Changing a minibinder against a Streptomyces sugar hydrolase

The target is a putative secreted sugar hydrolase from Streptomyces.

Target sequence: MPEGLTRPGVDLLANAKKNGVKVSAVNIMAMDYGPSYSGDMGAYATQAATATQKQLKAALGLTGKAAWKAVAVTPMIGVNDVATEVFTTGDAAELVKFAKAKGIGWLSMWSSTRDKACPGGATNSAQPTCSSIEQRPLAFTKAFAAYR

Starting binder: MRLVLRRGNIRVYLLPDDDQIYVYVFDSRDNSAIIFVFPKRPPTSPPDASDYVRYGDPDDDDEVEAVHTVPVDDGAIVILIYKNGTVVAFRIR

Here is the predicted structure of the unmutated complex.
Amino acid sequence: MPEGLTRPGVDLLANAKKNGVKVSAVNIMAMDYGPSYSGDMGAYATQAATATQKQLKAALGLTGKAAWKAVAVTPMIGVNDVATEVFTTGDAAELVKFAKAKGIGWLSMWSSTRDKACPGGATNSAQPTCSSIEQRPLAFTKAFAAYR
Amino acid sequence: MRLVLRRGNIRVYLLPDDDQIYVYVFDSRDNSAIIFVFPKRPPTSPPDASDYVRYGDPDDDDEVEAVHTVPVDDGAIVILIYKNGTVVAFRIR
């Protein structure tokens, strides 16, 4: 969620700390929020990462830098399962720039198989093997590869 | 939390919530965990679960050793275990 982890998620972090478990990463799926989230999906991804980093810092007593390193982000590329939610190649570039600036753990995408235009052209629905947006082949892969 | 997988040093727990699904992957070798946070609504499924790539992590391994599927409401959690010991999880329909 753009607002970060829910209460059960924060309690899970607190439980890990109580039991001496090192939380090395929290991978958030920046996707499929619902019809009330019709804004910039790139901005939602960076909002979610920022909210999660604050929760990690507070719950685990991490430094700000260590908390950023424990965040990982996985957007759904192109048209999400909610038609108003579209993660563009521009959003990918923005997310990579943000990741470099903050030093987050890693990026991934849902999914590499979808990283191409659909044979019938752009569409309003998610497809299992294409992004449903106009793009060059592997455009998201090329954008994310800049995060080394 | 519910234990849904035990394989060697890896234990995977599931914690469903009203809005999210949390998957807690514990490694007893270094007493560490990775948490995967999924939306309640399952994403459109990929045709091949082995296409997961991590950018910014030099330990990304392209060879999957094992795949486990755990039924959940409205689909499944797929757990990939890589030969180098890396574990990742997906939420599918």

All structures here, and all verdicts on whether binding rises, falls or holds, are computed rather than measured.

Q: What would you expect from applying Y22R, I34L and G56S to the starting binder, our first baseline?

A: Expect weaker binding, likely. Binder Y22 hydrogen-bonds to target T6 and rests against G9 and L12, whereas arginine only touches P8 and G9. Leucine at binder position 34 loses target W106. Serine at 56 loses a backbone hydrogen bond to target Y147, perhaps because the loop needs glycine's flexibility.

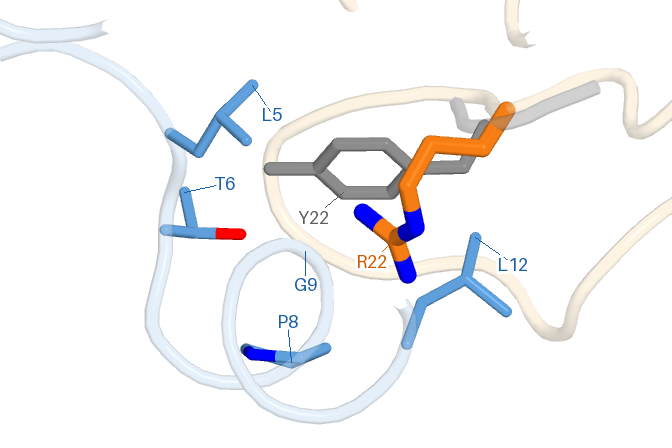
Y22R, with the old side chain gray, the new one orange, and target L5, T6, P8, G9 and L12 blue. Each close-up shows one of several predicted models, with close polar atoms joined by dashes; only those that persist from model to model count as bonds in the text.

Q: What's the binding outcome of D17E, V37I and P47G?

A: A predicted reduction. The longer acid at binder position 17 drops its hydrogen bond to target T6. Isoleucine at 37 keeps its backbone pairing but shifts from target I28 to V26, and glycine at 47 has no ring to lay against target T129.

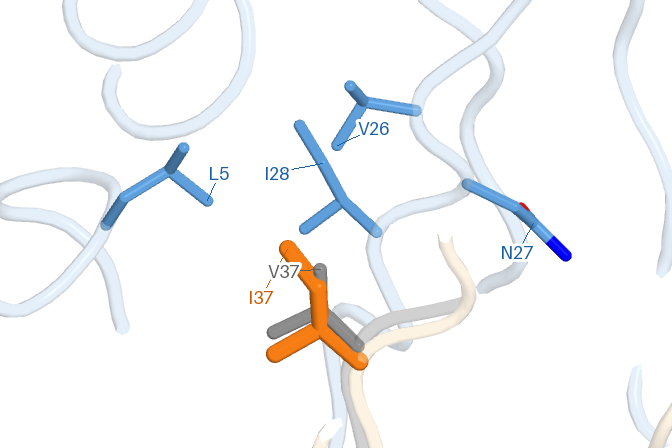
V37I beside target L5, V26, N27 and I28.

Q: Could you say whether the binder attaches better after F36W, L80I and F90K?

A: Yes, it is predicted to attach better, and this mutant becomes the baseline. The larger ring of binder W36 still covers target N27 and now reaches M29. Binder K90 lies against target W110, as phenylalanine did, while binder I80 makes no lasting contact. Binder Y52 also gains a hydrogen bond to target T74. The added packing may help, but no substitution is tested alone.

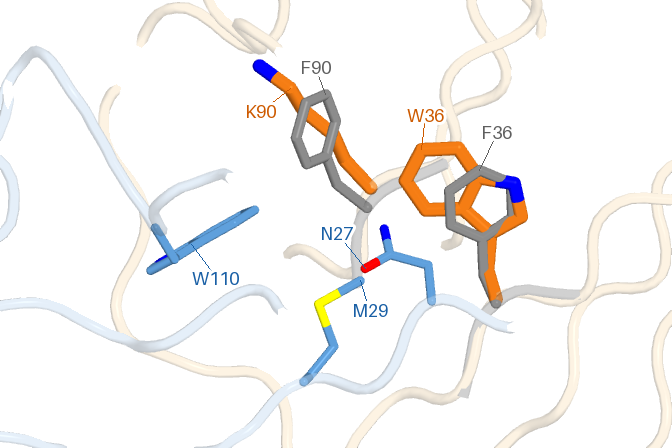
F36W and F90K with target N27, M29 and W110.

Q: What would you expect from I80L and R91F?

A: Expect roughly unchanged binding. Neither isomer at binder position 80 engages the target, and position 91 only grazes target W110 with either side chain. The baseline stays.

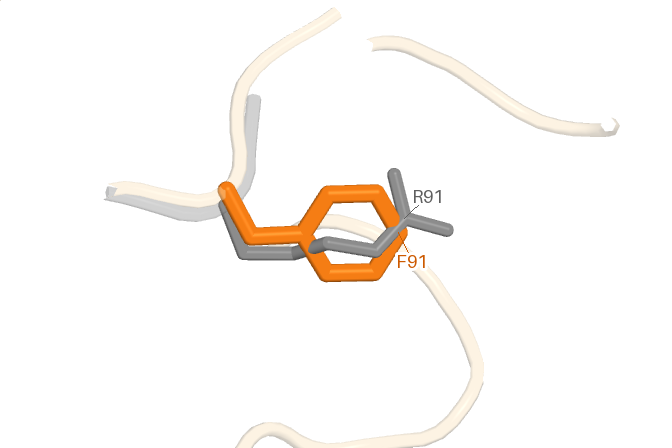
R91F, with no target residue near enough to draw.

Q: How does binding fare with M1A, S32P and I92V?

A: A large reduction is predicted. Alanine at binder position 1 loses target L12, while position 92 stays marginal. Binder S32 sits in the strand that pairs with the target, and proline there trades target K22 for S24. Proline's rigid backbone may distort that strand, which would fit binder F26 also losing target V21.

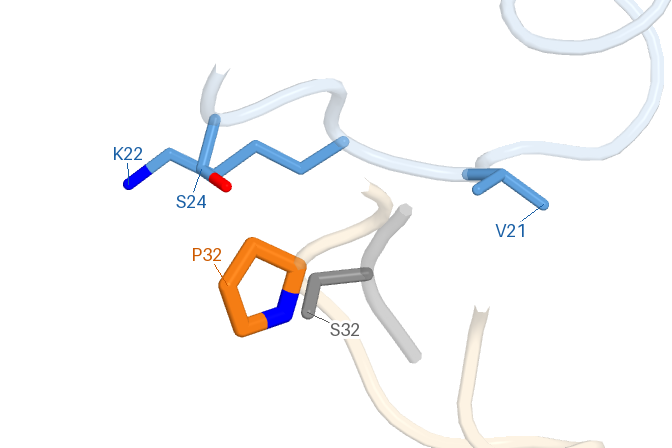
S32P beside target V21, K22 and S24.

Q: Does the binder attach better after M1F and Y55F?

A: No, it is predicted to attach far less well. Binder F1 still meets target L12, and binder F55 keeps its backbone bond to target L107 while adding M109 and T141. Elsewhere, binder L15 loses target L12, and binder Y52 its bond to target T74. These contacts don't readily explain so large a drop.

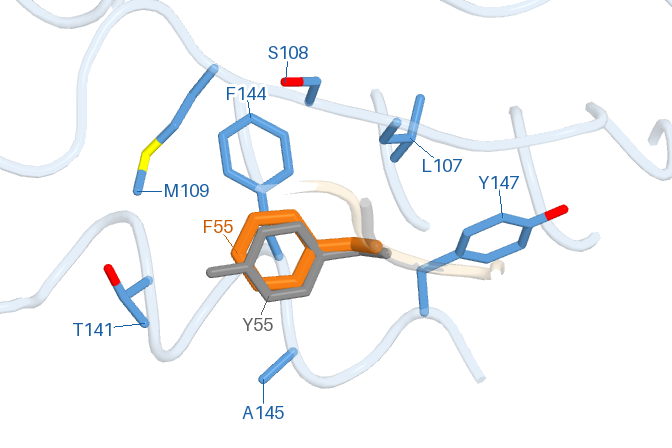
Y55F among target L107, M109, T141, F144 and A145.

Q: What should we expect if the binder carries Q20Y, D51E and R54N?

A: Probably weaker binding. Binder Y20 gains a hydrogen bond to the backbone of target M1, binder E51 bonds to target S112 and T113, and binder N54 keeps target W106. However, binder W36 and V37 lose their hold on target M29, and binder V53 loses its backbone bond to target S108. Local gains seem to come at the expense of the wider fit.

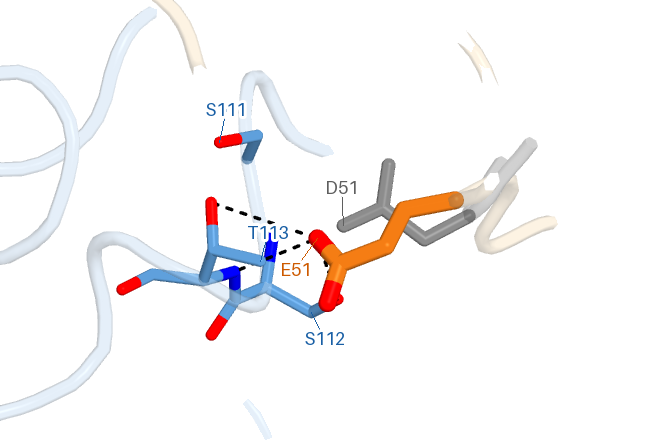
D51E beside target S111, S112 and T113.

Q: What's the outcome of I34H, Y52W and R93N?

A: A reduction in modelled binding. Binder Y52 hydrogen-bonds to target N27, T74 and W106. Tryptophan, lacking the hydroxyl, merely leans on target M29 and T74, which may suit this polar spot poorly. Binder H34 keeps the old contacts, but N93 gives up a faint touch on target D81, and binder K90 leaves target W110.

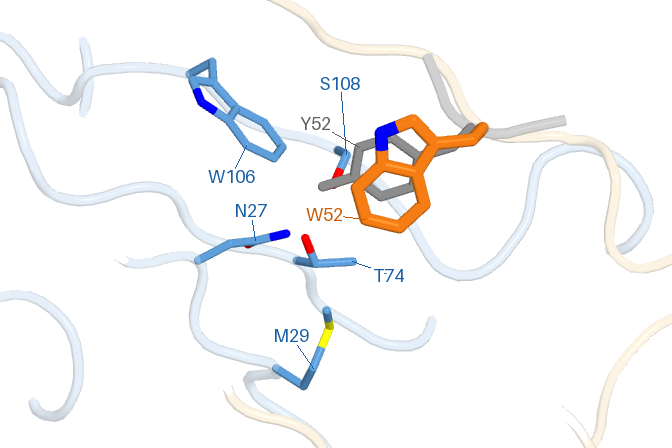
Y52W among target N27, M29, T74, W106 and S108.

Q: Could you say whether K90E and R93N make the binder attach better?

A: No, it is predicted to attach about as before, so the baseline stays. Binder position 90 meets target W110 with either charge, suggesting that the side chain's carbon stem does the work. Binder N93 again loses target D81, while binder R41 gains a hydrogen bond to that residue's backbone.

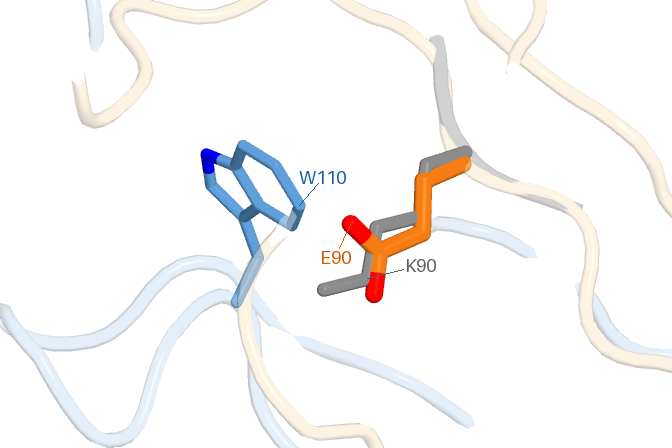
K90E beside target W110.

Q: What would you expect from N31D and P43F?

A: Expect weaker binding. Binder N31 hydrogen-bonds to the backbone of target G20, and aspartate loses that bond, presumably because its side chain has no hydrogen to donate. Neighbouring binder S32 slips off target K22. Binder F43 keeps proline's contacts with target M31 and W110, though it may brace the loop less well.

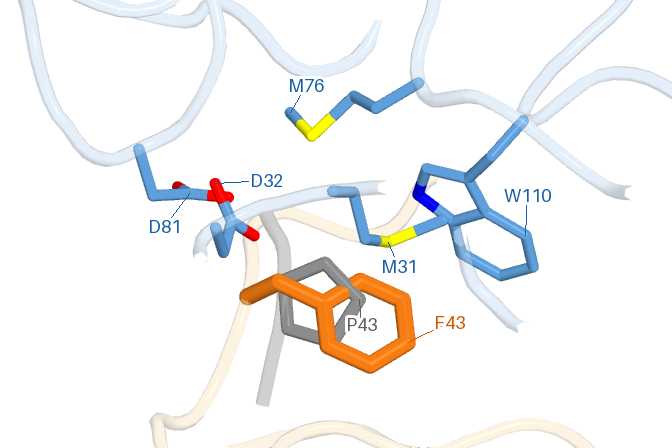
P43F with target M31, D32, M76, D81 and W110.

Q: What happens to binding with D17E and D19Y?

A: No meaningful shift is predicted. This time binder E17 keeps the hydrogen bond to target T6, and both new side chains nestle against that threonine. The extra contact apparently adds little, and neither substitution is kept.

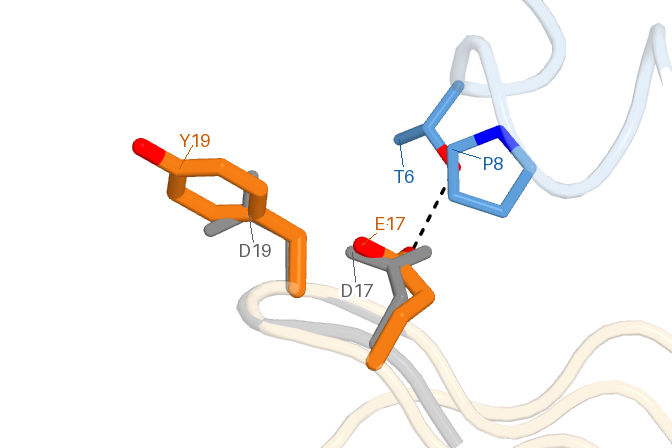
D17E and D19Y beside target T6 and P8.

Q: Does the binder hold on better after Q20S and T44A?

A: No, it is predicted to hold less well. Binder T44 hydrogen-bonds to target D81 and W110 and fits against A126, Q127 and P128. Alanine, smaller and without a hydroxyl, retains only the backbone bond to D81. The short serine at binder position 20 also loses target M1.

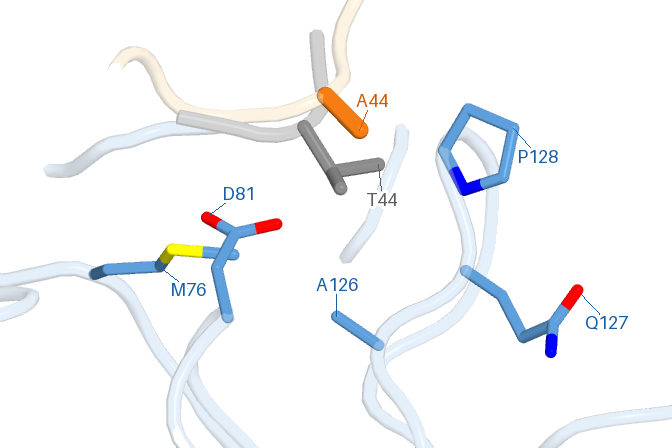
T44A among target M76, D81, A126, Q127 and P128.

Q: What would you expect of a mutant with L15R, A33G and P46N?

A: Weaker binding is likely. Arginine at binder position 15 loses the hydrophobic contact with target L12, and asparagine at 46 loses proline's seat on target W110 and T113. Binder G33 preserves the backbone bonds to target K22 and S24, although glycine generally makes strands less stable.

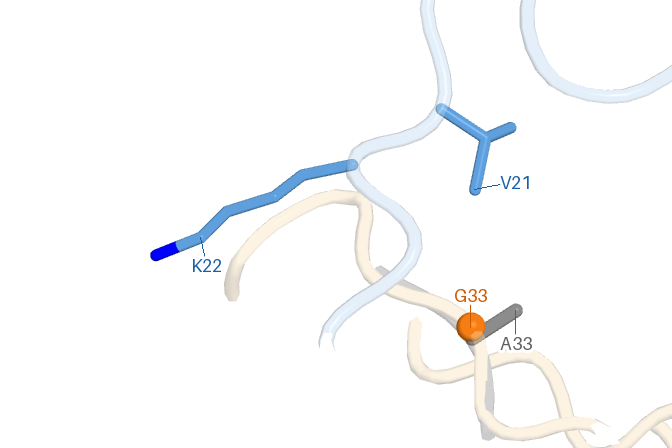
A33G beside target V21 and K22.

Q: What's the binding outcome of A33W and P46W?

A: A large predicted reduction. Binder W33 keeps its strand pairing and adds target V21, but binder W46 has no stable contact with the target. Nearby, binder P43 loses target M31, and binder T44 loses target A126 and its backbone bond to W110. The bulky ring at 46 may be reshaping this loop.

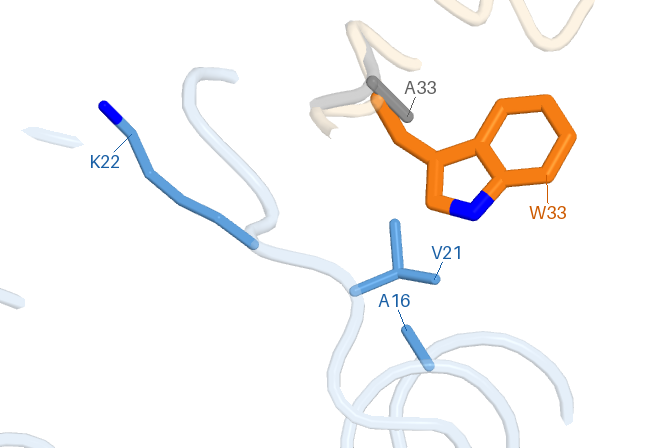
A33W beside target A16, V21 and K22.

Q: Could you say whether the binder attaches better after K40R and R91Y?

A: Yes, it is predicted to attach better, and both substitutions are kept. Binder position 40 has no lasting target contact before or after, and 91 still only brushes target W110. Binder I92 now settles against W110, and binder D17 against target T6, so the benefit may be indirect.

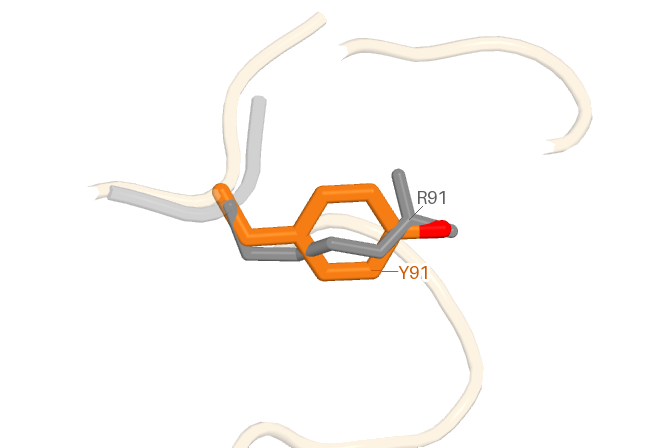
R91Y, with no target residue near enough to draw.

That mutant is the best design overall. It carries F36W, K40R, L80I, F90K and R91Y, has a confidently modelled interface, and is predicted to bind far better than the start.

Final binder: MRLVLRRGNIRVYLLPDDDQIYVYVFDSRDNSAIIWVFPRRPPTSPPDASDYVRYGDPDDDDEVEAVHTVPVDDGAIVIIIYKNGTVVAKYIR

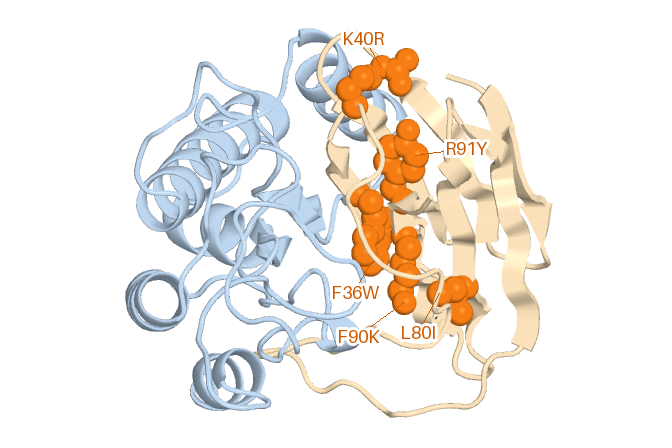
The final complex, with the target pale blue, the binder pale orange and side chains that differ from the start as orange spheres.

What does this target want? The predictions favor a binder strand, residues 31 to 37, whose backbone pairs with the target from K22 to M29. Along it they favor a hydrogen-bond donor at 31, hydrophobic I35 and V37, and a broad aromatic at 36. Beside it, binder M1, L15 and Y22 cover target L12 with nonpolar surface, while binder D17 and Y22 hydrogen-bond to target T6.

In the binder loop that follows the strand, the predictions favor prolines at 43 and 46, threonine at 44 facing target D81, tyrosines at 52 and 55, and glycine at 56. Binder position 90, against target W110, appears to accept either charge.

They disfavor mutants that put proline in the pairing strand, replace the loop's prolines, or remove the hydroxyls at binder positions 22, 44, 52 and 55, although each of these changes is only tested alongside others. A larger side chain's new contacts seem worth little if the backbone hydrogen bonds around it give way.